Scientist: The target is a four helix bundle protein from Flavobacteriales: MKCNLEVWEVAHQLTIEVYELTKSFPKEELYGLTSQVRRSVSSVPTNIIEGQARQYKKEYIQFLYIAKGSIEETNYHLFLAKDLAYITEEQYLEL

The starting design is a 91-residue minibinder: SMNIKILLKLATNAIELETIKIAIDDGGDDKEQLKRLNKLLRRVKDFYKAVKKKKKDKKKSKKEKEDFEKILEMLERMMKAIKRLREKLEA

Where do they meet?

Colleague: Mostly along the binder's first helix. Its I4, L7 and L8 gather around target L14, its I15 lies against target L64 and A67, and its E18 and I22 reach target Y60. The target's tail, Y92 to L95, meets the binder's N-terminal end. All structures and binding effects here are predicted, not measured.

Scientist: What does S1A/A11K/R36K do?

Colleague: Predicted affinity falls sharply. The small A11 only grazes the target, whereas lysine pushes against target I48, L64 and I71. The pose shifts, and binder I4 leaves target E17, V18 and L21. A1 gains contacts with target E17 and the tail, and K36 makes no lasting ones. A long, charged residue in a hydrophobic patch is the likeliest cause, though it isn't tested alone.

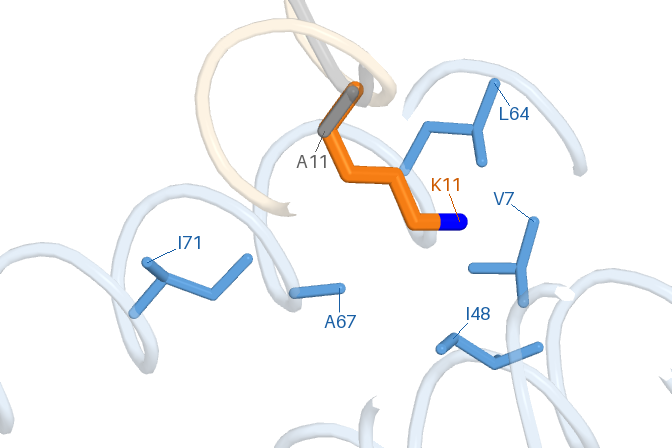
A11K near target I48, L64 and I71, with the old binder laid onto the new pose, the old side chain gray, the new one orange and target residues blue. These views use one predicted model apiece and draw its polar contacts as dashes; only those that persist from model to model count as bonds in the text.

Scientist: And A14I/E18H/I22M, all in the first helix?

Colleague: Predicted affinity hardly moves. H18 gives up glutamate's hydrogen bond to target Y60 but forms one to target N4, which may compensate. I14 still touches target V7, and M22 keeps target K57, Y60 and I61. We stay with the starting design.

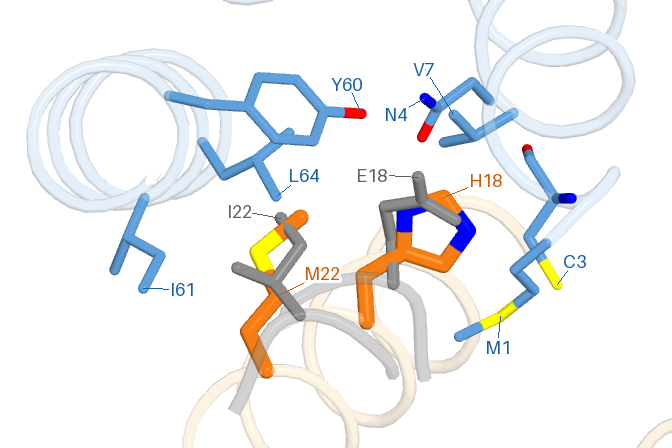
E18H and I22M with target C3, N4, Y60 and I61.

Scientist: How about N3D/M74K?

Colleague: It is expected to bind about as well as the start. D3 loses asparagine's hydrogen bonds to the backbone of the target's tail, as one might expect of a side chain that cannot donate them. K74, in the third helix, rests on target V10 just as methionine does.

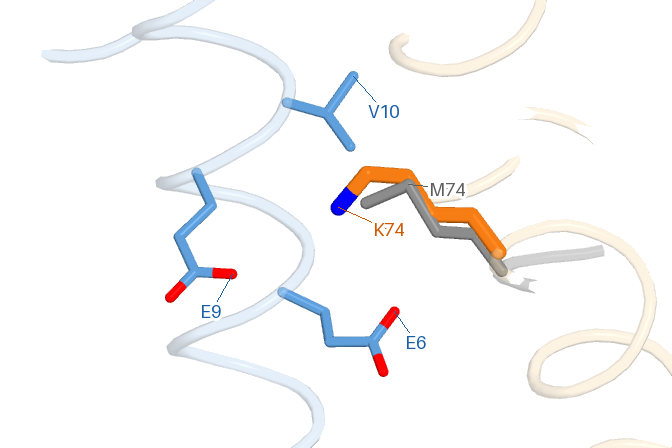
M74K beside target E6, E9 and V10.

Scientist: What happens with A11E/I15E/D25E?

Colleague: This mutant is expected to be a much weaker binder. E11 lands against target L64, K68 and I71, while E15 abandons isoleucine's contacts with target V7, L64 and A67 for Y65 and K68. The pose shifts and again dislodges binder I4. E15 and E25 form salt bridges to target K68 and K57, but these apparently cannot make up for putting charge on a nonpolar face.

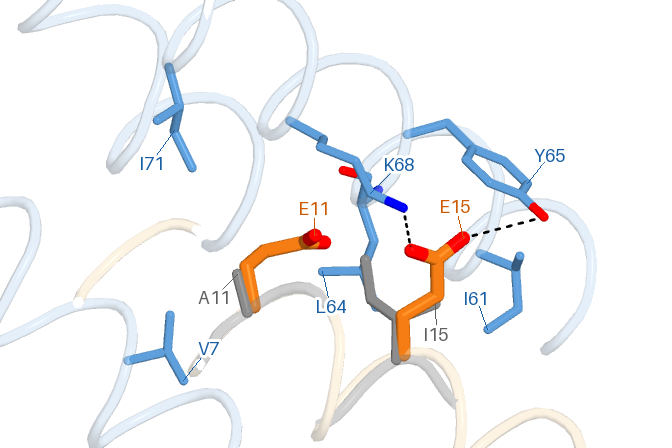
I15E and A11E near target L64, Y65, K68 and I71, with the old binder laid onto the new pose.

Scientist: What about K5Q/L7Y?

Colleague: Predicted affinity rises, making this the best design so far. Where lysine simply leans on the target's tail, Q5 hydrogen-bonds to target N75 and the backbone of Y92. Y7 keeps leucine's contacts with target Q13, L14 and E17, and adds a hydrogen bond to E17. Both seem to suit a hydrophobic patch with a polar rim, although their shares can't be separated. We carry both forward.

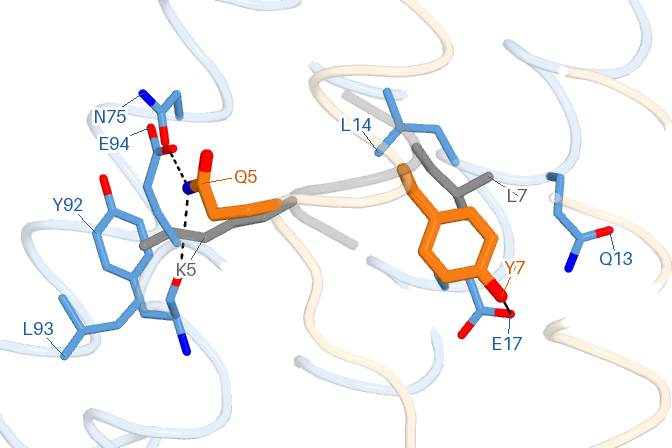
K5Q and L7Y with target Q13, L14, E17, N75 and Y92.

Scientist: On that background, what does I4F/L8W/I15V give?

Colleague: A weaker binder, by prediction. F4 moves off target E17 and L21 toward L14, T74 and N75. W8 trades target L14 for I71, and the shorter V15 loses target A67 and K68. The aromatic rings may be too bulky to sit as the original side chains do, but valine could contribute too.

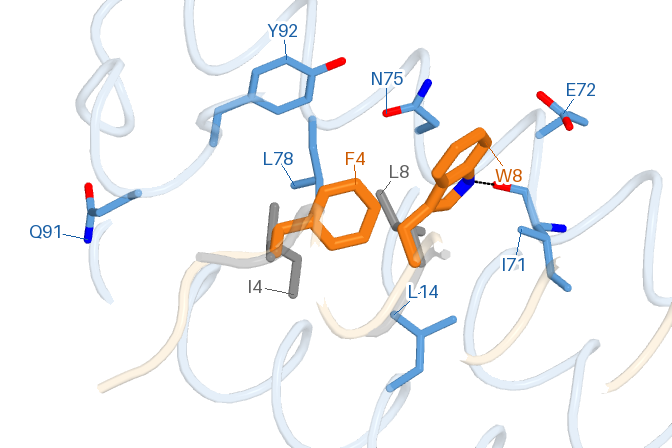
I4F and L8W among target L14, I71, N75, L78 and Y92.

Scientist: And N3S/L8V?

Colleague: Predicted affinity holds steady. S3 hydrogen-bonds to the target backbone at Y92 and E94 instead of E90 and L93, so the tail seems to accept either small polar residue. V8 only brushes target L14 and N75, which leucine contacts fully, at no apparent cost.

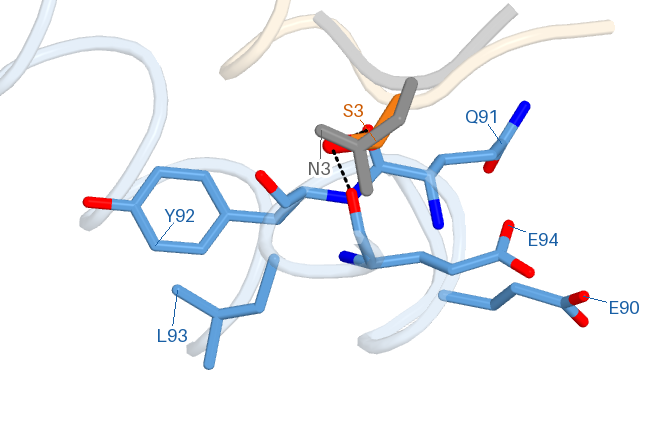
N3S beside the target's tail, E90 to E94.

Scientist: How does Q5M/T19I/K54R fare?

Colleague: About level with the best design so far in predicted affinity. M5 stays against the target's tail but loses glutamine's hydrogen bonds. I19 adds target Y65 to its contact with L64, and R54, in the second helix, gains a salt bridge to target E90. Gains and losses may cancel.

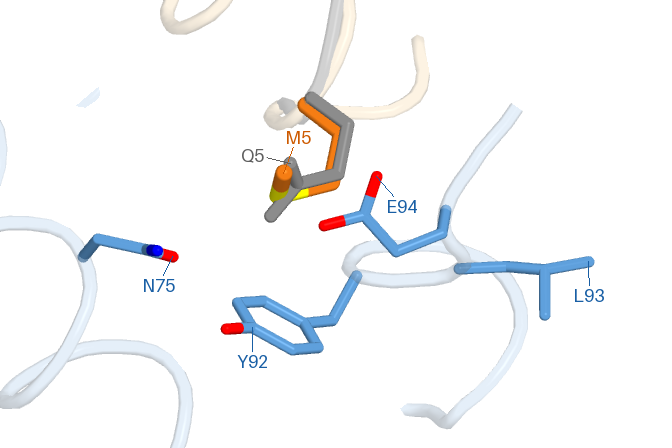
Q5M with target N75, Y92, L93 and E94.

Scientist: What about two lysine-to-arginine mutations, K9R/K58R?

Colleague: Predicted affinity is essentially unchanged. R9 rests on target L95 in place of lysine's salt bridge to E94, suggesting that bridge is dispensable. Binder position 58, in a loop, has no persistent target contact either way.

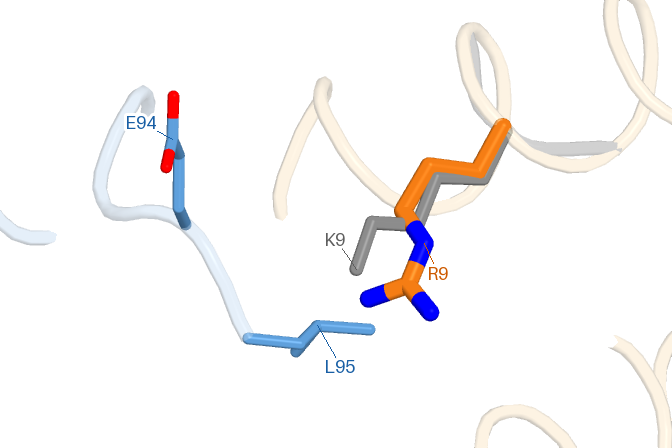
K9R near target E94 and L95.

Scientist: And E18L/I22S?

Colleague: Predicted affinity falls. L18 keeps target V7 and L64 but loses both the packing and the hydrogen bond with Y60, and S22 lets go of Y60 too. Since the earlier H18 mutant tolerates losing that bond, the trouble may be releasing Y60 from both positions, or having no polar partner to replace it.

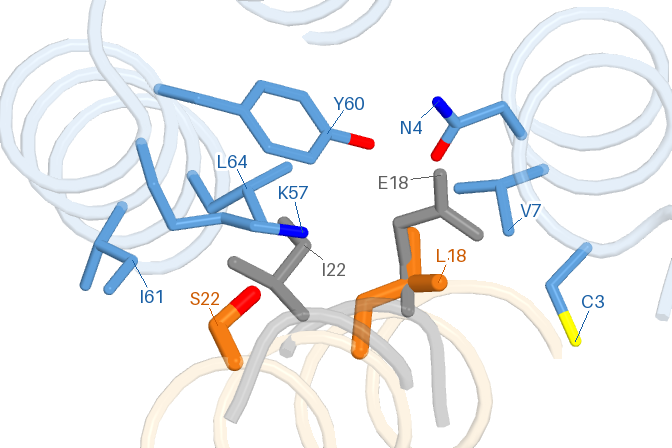
E18L and I22S around target V7, K57, Y60, I61 and L64.

Scientist: What does I22A/F47W do?

Colleague: It leaves predicted affinity about where it is. A22 loses target K57 but still touches Y60 and I61, while binder D25 picks up K57. Position 22 evidently needn't be large. W47, in the second helix, meets target L95 as phenylalanine does.

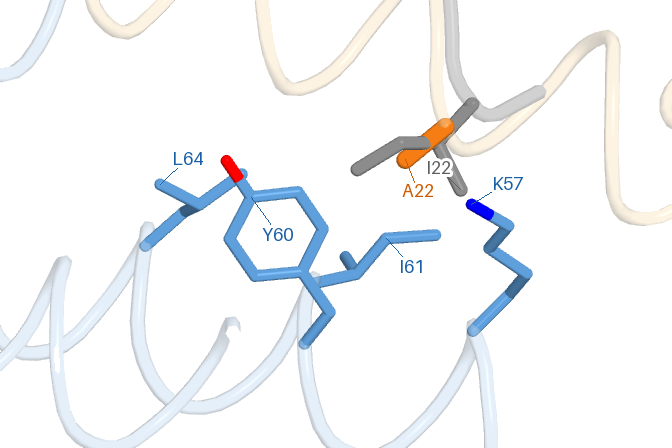
I22A with target K57, Y60 and I61.

Scientist: And Y7Q/I15A?

Colleague: The mutant is expected to be neither stronger nor weaker. Q7 keeps target L14 and E17 but loses Q13 and the hydrogen bond. A15 retains only target K68, giving up L64 and A67. The contacts don't explain why these losses cost so little.

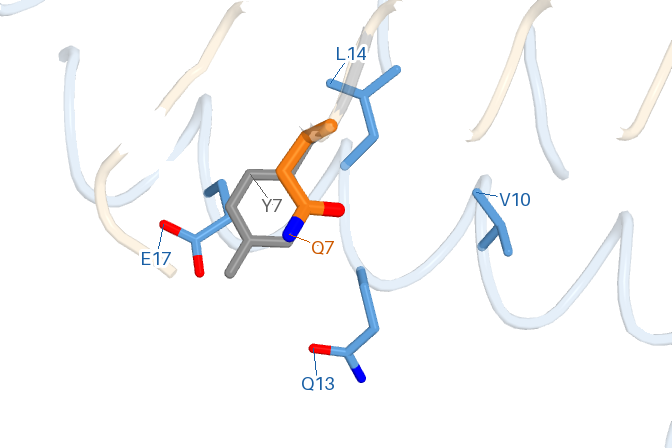
Y7Q beside target Q13, L14 and E17.

Scientist: What comes of I6V/T12W/T19V?

Colleague: No real change in predicted affinity. V6 keeps target L95, W12 lies on target K68 and I71, which threonine hardly reaches, and V19 adds target Y65 to L64. There seems to be room for bulk at position 12, but no evident reward.

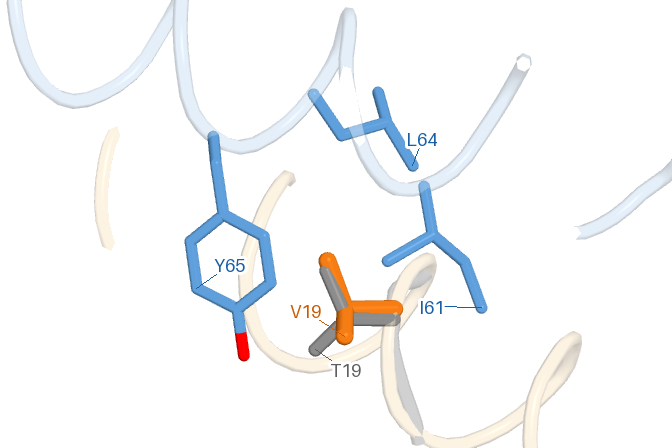
T19V with target I61, L64 and Y65.

Scientist: How about I22V/A23K/M74H?

Colleague: It is expected to be a stronger binder, and becomes the best design so far. V22 preserves isoleucine's contacts. K23 spans a gap that alanine cannot, lying along target I61 and hydrogen-bonding to Y65. H74 swaps methionine's contact with target E9 for E6 and V10, with a hydrogen bond to E6. The new polar contacts plausibly help, though no mutation is isolated. All three carry forward.

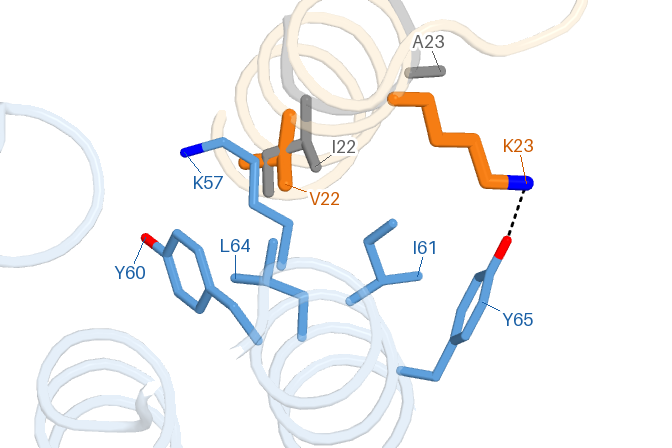
I22V and A23K with target K57, Y60, I61 and Y65.

Scientist: From there, what does Q5M/A14M/D26E do?

Colleague: Predicted affinity drops. M5 loses the hydrogen bond to target N75 and keeps only Y92. M14 extends beyond target V7 and V10 to E6, and E26 loses aspartate's salt bridge to target K58. Binder I4 also slips off target L78. Q5M appears earlier in a neutral mutant, so it can't simply take the blame.

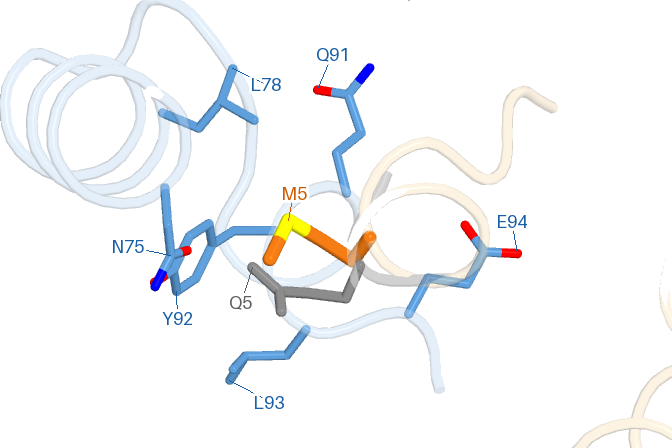
Q5M near target N75, L78, Y92 and E94.

Scientist: And Y7S/I15L/R36H?

Colleague: Predicted affinity stays much the same. S7 loses the ring's packing but still hydrogen-bonds to target E17. L15 exchanges target L64 for V7 and I48 while keeping A67, K68 and I71, so it remains in hydrophobic company. H36 makes no stable target contact, and arginine has little to lose there.

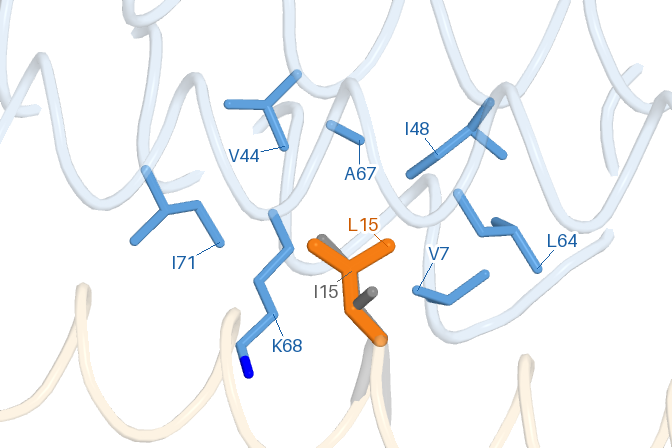
I15L among target V7, I48, L64, A67 and I71.

Scientist: What about I6K/Y7K/I15H?

Colleague: The prediction is a weaker binder. K6 still touches target L95. K7 forms a salt bridge with target E17 but loses Q13 and L14, and H15 loses target A67 while hydrogen-bonding to the backbone of L64. As S7 is tolerated, lost packing at position 7 seems an insufficient reason. A polar ring in the hydrophobic patch at 15 is a plausible one, though unproven.

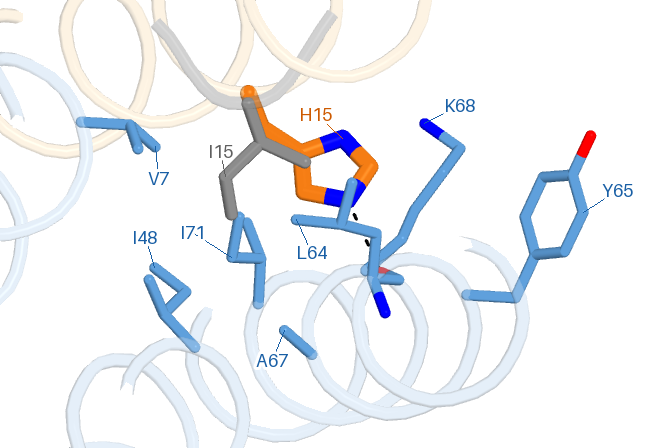
I15H with target L64, A67, K68 and I71.

Scientist: Which design comes out best overall?

Colleague: The one carrying K5Q/L7Y/I22V/A23K/M74H, with higher predicted affinity than the start and a confidently modelled interface: SMNIQIYLKLATNAIELETIKVKIDDGGDDKEQLKRLNKLLRRVKDFYKAVKKKKKDKKKSKKEKEDFEKILEHLERMMKAIKRLREKLEA

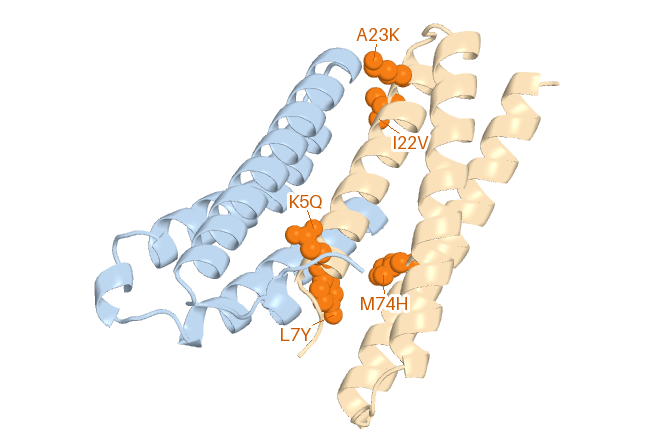
The final complex, with the target pale blue, the binder pale orange and side chains that differ from the start as orange spheres.

Scientist: So what does this target want from a binder?

Colleague: The predictions favor a helix with a modestly sized nonpolar face and polar edges. That means aliphatic residues at binder positions 4 and 8, against the target patch of L14, V18, L21 and L78, and alanine at 11. Position 15, by target L64, A67 and I71, suits isoleucine and tolerates leucine or alanine. Position 22 accepts nonpolar residues of various sizes against target Y60 and I61.

At the edges, they favor side chains that both pack and hydrogen-bond: binder Q5 to target N75, Y7 to target E17, E18 to target Y60, K23 to target Y65 and H74 to target E6. These are supported only in combination, and several can be replaced at little predicted cost.

Above all, they argue against long, charged residues at 11, present in both mutants with the largest predicted losses. More tentatively, avoid polar residues at 15, aromatic bulk at 4 and 8 together, and releasing target Y60 from both 18 and 22. An added salt bridge is not, in itself, a reason to expect stronger binding.